The target was a bacterial type II toxin-antitoxin system mRNA interferase toxin of the RelE/StbE family.

Target sequence: MDKPCEVYASKRFERQLNKLPRYIQSSIQAWVASVEEEGVRKVRLLKGYHDEPLRGKRRGERSVRLSRAYRLFYTEDEHESFLIIRILEVNKHDY

Starting minibinder: QTIEEFAKIGEEAVKNGSWRALLHTFSEFLIFIEENPDDYDEEEEERVFDTFGEYFEKLRKSQ

A model of the two together, with the target as the first chain:
């Protein structure tokens, strides 16, 4: 029923990953594992992630909450029988 | 209640092989830390995140 999801990283995200706090890398790992195993549509329903579409210049992108301080930004594109999930970047909120 | 209790529930979800239970518990953890910022410190928060990361990988590998 749900289309399988393939998760890819942008070059920007790849450069960020090793510089992020370990616990944020763990949170990203949890999200990626969940999306690959359950599909982004089910994961998006989880209130804790606060998955929301972006507007304006970032229209077409979505954000998810990785922690109180960090958000992950991604796009979803349909390609034949798959959903292509591309992680764009992770940003820290102001406190 | 302490945020370490979420990790205990997550451990049970892993033992039962239940993605649904693990995801639900993690979602509740994220809500709790957002709504109750004074109920934990950074060390506790980071430890619970790391533990859940381990749980998700363990469950993924067991599939």
């Amino acid at each position: 029923m749900d289309k399988p999801c393939e998760v890819y990283a942008s070059k920007r995200f790849e450069r960020q990953l090793n510089k992020l706090p370990r616990y944020i890398q763990s949170s990203i790992q949890a999200w990626v594992a969940s999306v690959e195993e359950e599909g982004v549509r089910k994961v998006r329903l989880l209130k804790g992630y606060h998955d929301e579409p972006l507007r304006g210049k970032r229209r077409g992108e979505r954000s998810v909450r990785l922690s109180r301080a960090y958000r992950l930004f991604y796009t979803e594109d349909e390609h034949e029988s798959f959903l292509i999930i591309r992680i764009l970047e992770v940003n820290k909120h102001d406190y | 209640q302490t945020i370490e209790e979420f990790a205990k529930i997550g451990e049970e979800a892993v033992k039962n092989g239940s993605w649904r239970a693990l995801l639900h518990t993690f979602s509740e953890f994220l809500i709790f830390i957002e709504e109750n910022p004074d109920d934990y410190d950074e060390e506790e928060e980071e430890r619970v995140f790391d533990t859940f990361g381990e749980y998700f990988e363990k469950l993924r590998k067991s599939q």

All structures and binding effects here were computed, not measured.

The first design was I31V+F49Y+F56S, and the prediction was much weaker binding than at the start. Binder Val31 kept target Lys47 but lost Gly48, binder Tyr49 lost target Leu66, and a small hydroxyl side chain replaced the ring against target Ala30. New hydrogen bonds elsewhere apparently could not offset the thinner packing.

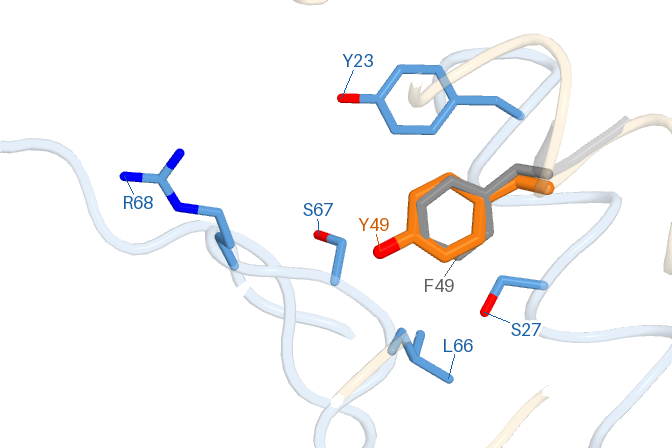
F49Y beside target Tyr23, Ser27, Leu66, Ser67 and Arg68, with the old side chain gray, the new one orange and target residues blue. These views use one predicted model apiece and draw its polar contacts as dashes; the text follows the consensus of the predictions, so the two can differ.

L23Q+L30K+F56M gave a large loss of predicted affinity. Binder Gln23 traded packing against target Glu38 and Leu46 for a hydrogen bond to Ser34, while binder Lys30 brought a charge against target Gly48 and Tyr49. Binder Met56 still met target Ala30. Partly burying polar groups was a plausible cost.

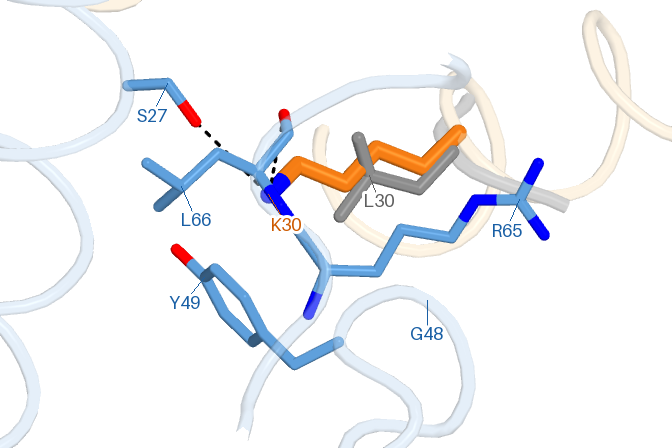
L30K with target Gly48, Tyr49 and their neighbors.

With F56Q in place, the target was predicted to be engaged far worse than by the incumbent, still the starting design. Binder Phe56 had rested on target Ala30, and the variant could not be placed reliably. A polar amide probably made a poor cover for that methyl group.

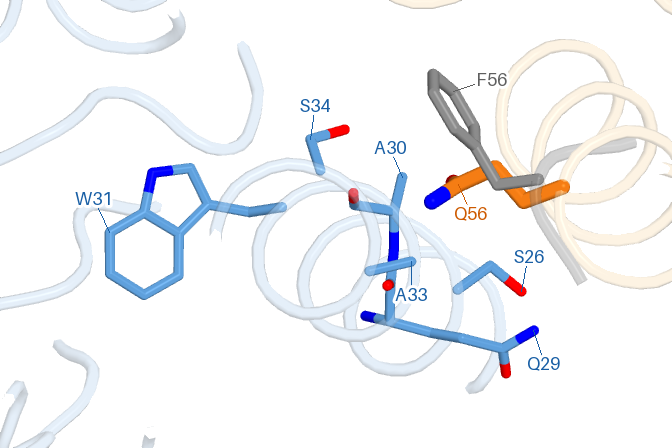
F56Q laid onto the earlier design's pose, near target Gln29, Ala30 and Ala33.

The F49A variant was predicted to bind less avidly than the incumbent. Binder Phe49 had spanned target Tyr23, Ser27, Leu66 and Ser67, whereas alanine reached only Tyr23, suggesting that this site needed a longer side chain.

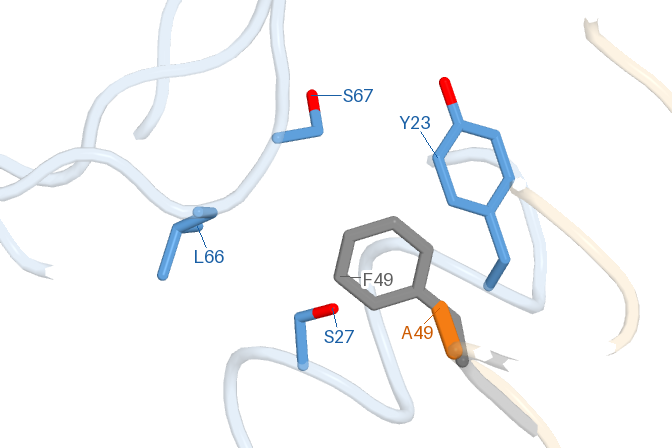
F49A with target Tyr23, Ser27, Leu66 and Ser67.

Next came E57K, predicted to enhance binding. Binder Glu57 had hydrogen-bonded to target Gln29; lysine lay against it instead, and binder Arg60 gained a salt bridge to target Glu37. Reversing the charge probably suited the acidic end of this target helix. This design became the incumbent.

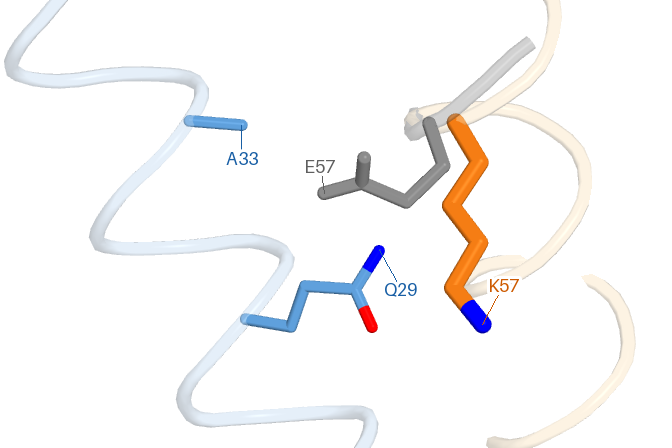
E57K with target Gln29 and Ala33.

W19F+L23M+F49R brought a gain in predicted affinity. Binder Arg49 still lay against target Tyr23 and Ser67, but hydrogen-bonded to target Ser27 and the Leu66 backbone, which a phenyl ring could not do. Binder Phe19 exchanged target Glu38 for Ser34, and binder Met23 kept leucine's partners. The hydrogen bonds were an attractive explanation, though no mutation was tested alone. All three were carried forward with E57K.

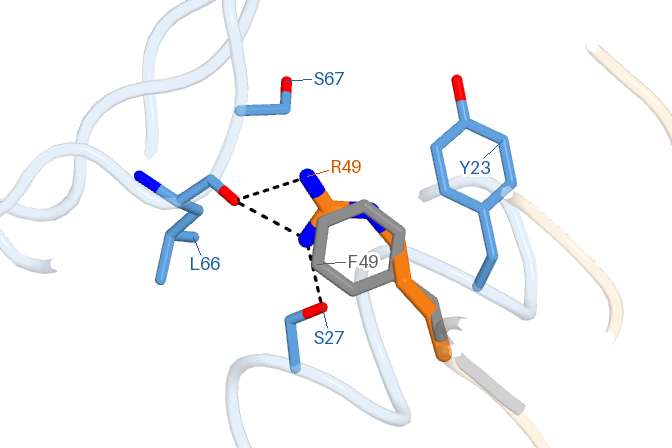
F49R with target Tyr23, Ser27, Leu66 and Ser67.

With M23F+F26Y+E46S, modelled binding fell far below the incumbent's. Binder Phe23 additionally reached target Val43, but binder Tyr26 lost target Ser27 and Tyr49; binder Ser46 stayed on target Tyr23. The binder's second helix also let go of target Lys47 and Gly48, as though the added bulk had levered it away.

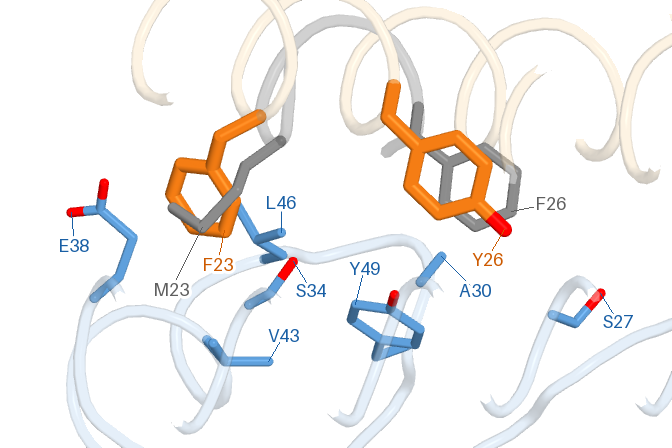
M23F+F26Y with target Ser27, Ala30, Val43, Leu46 and Tyr49.

The E46L variant was expected to bind less tightly than the incumbent. Leucine leaned on target Tyr23 just as glutamate had, so the contacts did not explain the loss.

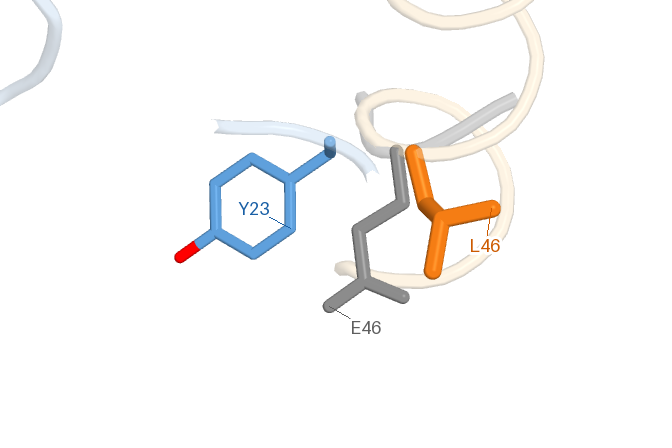
E46L with target Tyr23.

For R49L+F56K+R60L, the prediction was sharply reduced binding, and no trustworthy pose emerged. The mutations removed binder Arg49's hydrogen-bonding group, took away the arginine that bridged to target Glu36 and Glu37, and put a charge where a ring had covered target Ala30 and Ala33. Any of these could have hurt.

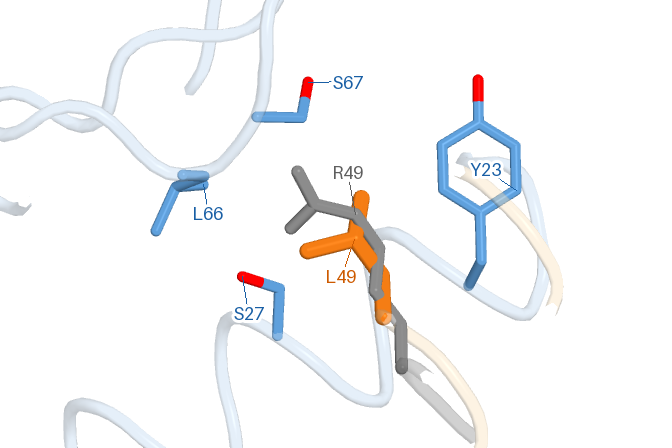
R49L with target Tyr23, Ser27, Leu66 and Ser67.

S27Y+D50Q+R60Y led to a large drop in predicted affinity. Binder Tyr27 hydrogen-bonded to target Ser34, giving up serine's bond to the target Gly48 backbone. Binder Gln50 lost aspartate's salt bridge to target Arg22 and its hydrogen bonds to Tyr23 and Ser26. Binder Tyr60 offered a hydrogen bond to target Glu36 in place of arginine's salt bridges. Neutral groups seemed poor substitutes for these charge pairs.

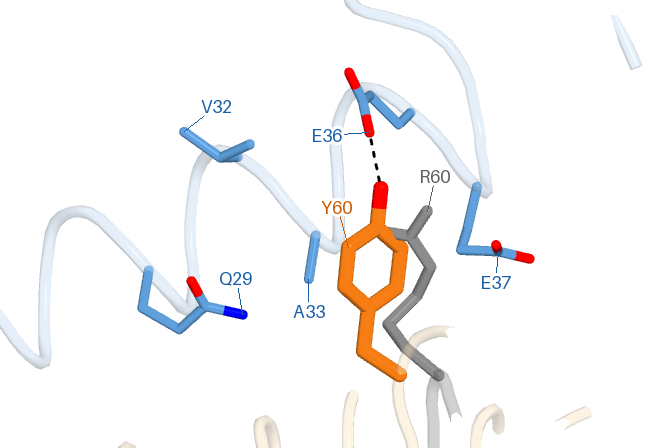
R60Y with target Ala33, Glu36 and Glu37.

Once E46D+R49E+R60A was introduced, computed engagement was far poorer than the incumbent's. Binder Asp46 made no lasting contact, Glu49 retained only target Tyr23, and binder Ala60 merely grazed target Gln29. The binder shifted on the target, perhaps because both arginine anchors were gone.

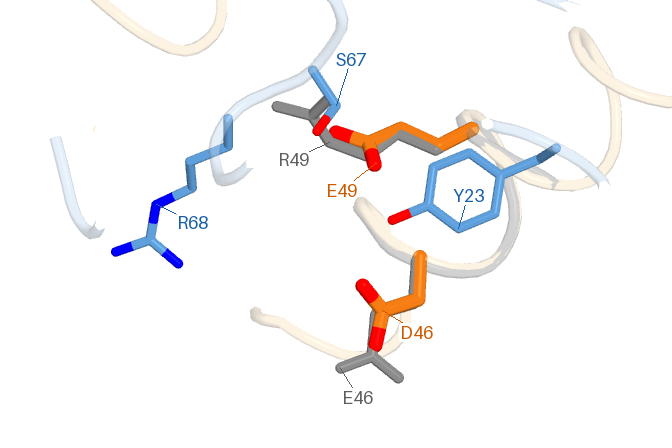
R49E+E46D with target Tyr23, Ser67 and Arg68, the old binder laid onto the new pose.

M23F alone was predicted to bind far less avidly than the incumbent. The ring kept methionine's partners, target Ser34, Glu38 and Leu46, and added Lys42 and Val43. Yet binder Phe26 came off target Ser27 and Tyr49, and the binder's own Ser27 lost its bond to target Gly48. Extra local contact apparently came at the expense of seating the helix.

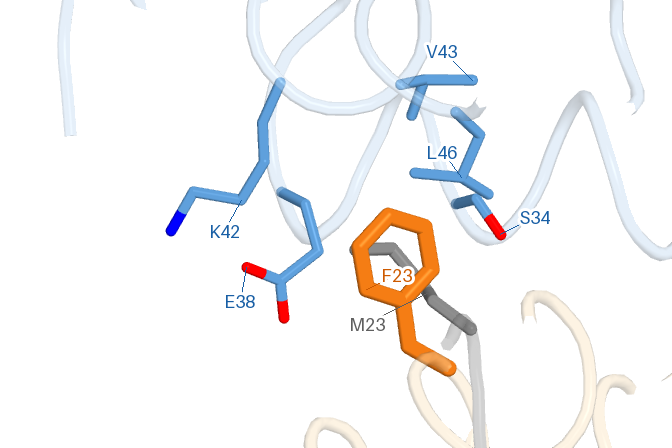
M23F with target Ser34, Glu38, Lys42, Val43 and Leu46.

The next design, L30I+G53Q+F56W, was predicted to weaken binding greatly, and its placement was uncertain. In the incumbent, binder Leu30 lay on target Gly48 and Tyr49, binder Gly53 skimmed target Ser26 and Gln29, and binder Phe56 covered target Ala30 and Ala33. Enlarging the latter two binder residues may have crowded the target helix.

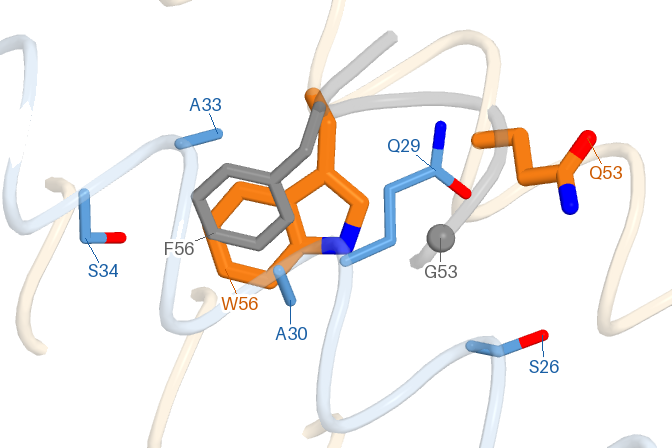
F56W+G53Q with target Ser26, Gln29, Ala30, Ala33 and Ser34.

L30I+E46Q+K57F lowered predicted affinity. Binder Gln46 and Phe57 kept target Tyr23 and Gln29, respectively, but binder Ile30 lost target Tyr49, and binder Phe26 lost target Ser27. Isoleucine, branching closer to the backbone, may have lacked leucine's reach.

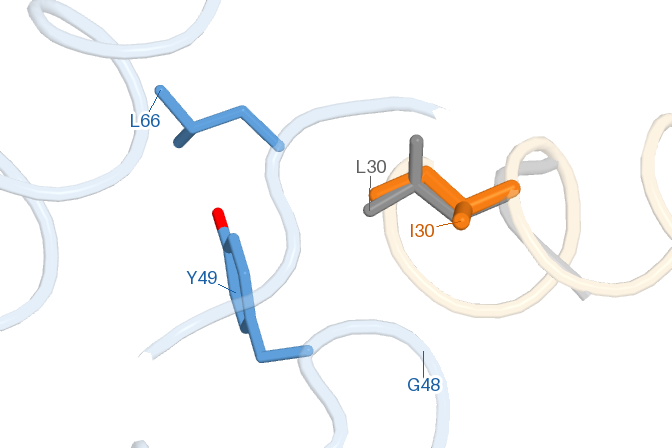
L30I with target Gly48, Tyr49 and Leu66.

With F56Y+K57R+Q63H, the target was expected to be held far more weakly than by the incumbent. Binder Tyr56 kept the alanine contacts and hydrogen-bonded to target Ser34, which binder Phe19 no longer touched. Binder Arg57 only brushed target Gln29, and binder His63 lost glutamine's faint contact with target Glu37. The new bond may not have repaid the cost of burying a hydroxyl.

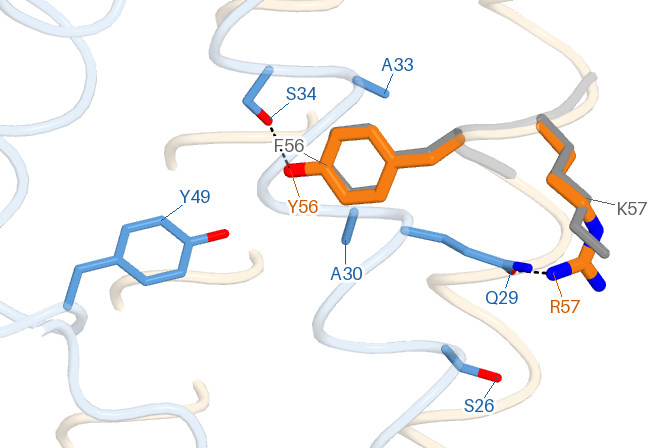
F56Y+K57R with target Gln29, Ala30, Ala33 and Ser34.

The V48T variant was predicted to bind about as well as the incumbent and was not kept. Neither side chain made a persistent target contact, consistent with the neutral result.

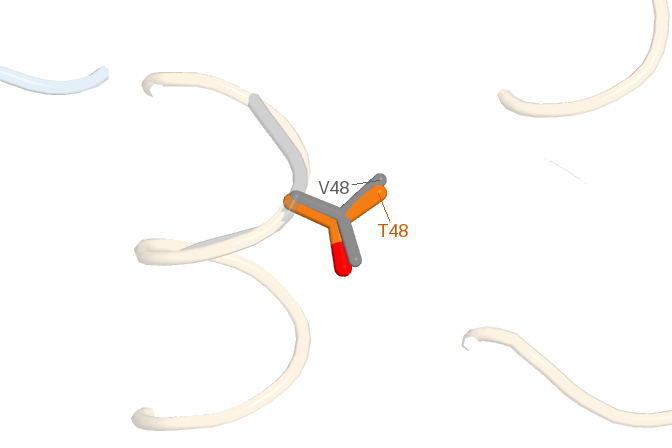
V48T, with no target residue close enough to be drawn.

For F19L+L30E+E46L, the computed result was much weaker binding, with no dependable pose. The design removed the ring that had lain on target Ala33, Ser34 and Glu37, and put a carboxylate where leucine had met target Gly48 and Tyr49. Both changes plausibly compounded E46L, already unfavorable alone.

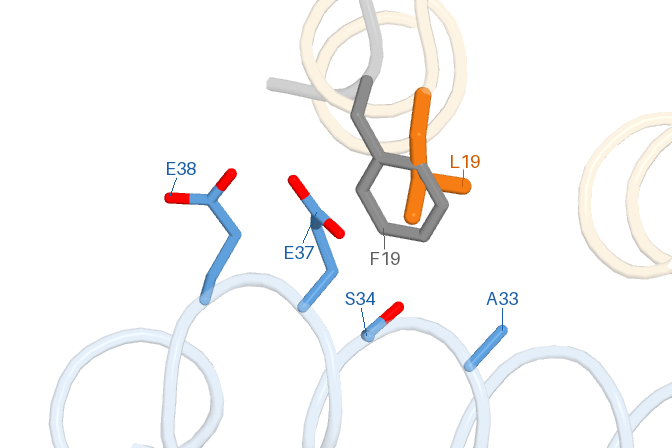
F19L with target Ala33, Ser34, Glu37 and Glu38.

E46Q left predicted affinity about level, and the incumbent stayed. Glutamine preserved the packing against target Tyr23, suggesting that the charge at binder position 46 was dispensable.

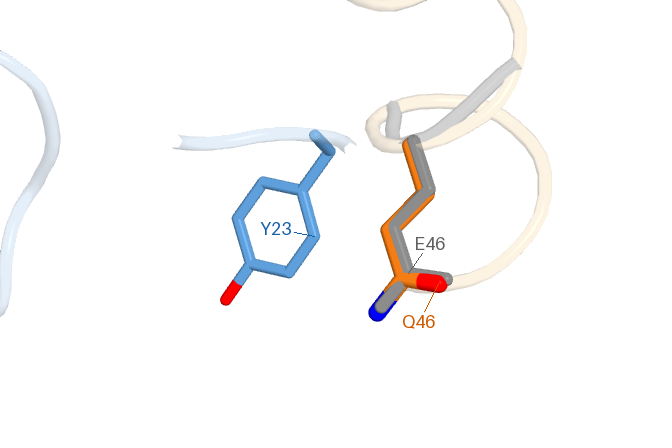
E46Q with target Tyr23.

The best design overall was W19F+L23M+F49R+E57K, predicted to bind far better than the start, with a confidently modelled interface.

Final sequence: QTIEEFAKIGEEAVKNGSFRALMHTFSEFLIFIEENPDDYDEEEEERVRDTFGEYFKKLRKSQ

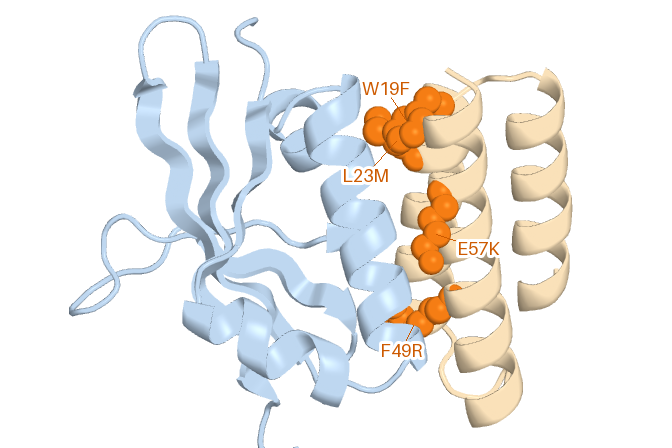
The final complex, with the target pale blue, the binder pale orange and side chains that differ from the start as orange spheres.

The predictions favored a closely fitted, largely nonpolar face on the binder's second helix: Phe19 against target Ala33, Ser34 and Glu37; methionine or leucine at 23 against target Leu46; and binder Phe26, Leu30 and Ile31 along target Lys47 to Tyr49. Among them, the binder's small Ser27 bonded to the target Gly48 backbone, while binder Glu34 paired with target Arg65.

On the third helix, they favored Phe56 over target Ala30 and Ala33, flanked by complementary polar groups: binder Arg49 donating hydrogen bonds to target Ser27 and Leu66, binder Asp50 facing target Arg22, and binder Lys57 and Arg60 supplying positive charge by target Gln29, Glu36 and Glu37. Binder position 46 accepted glutamate or glutamine.

Single mutations argued against phenylalanine at binder position 23, leucine at 46, alanine at 49 and glutamine at 56. Combined mutations warned, less specifically, against charge at 30, bulk at 27 or 53, and removing Arg60.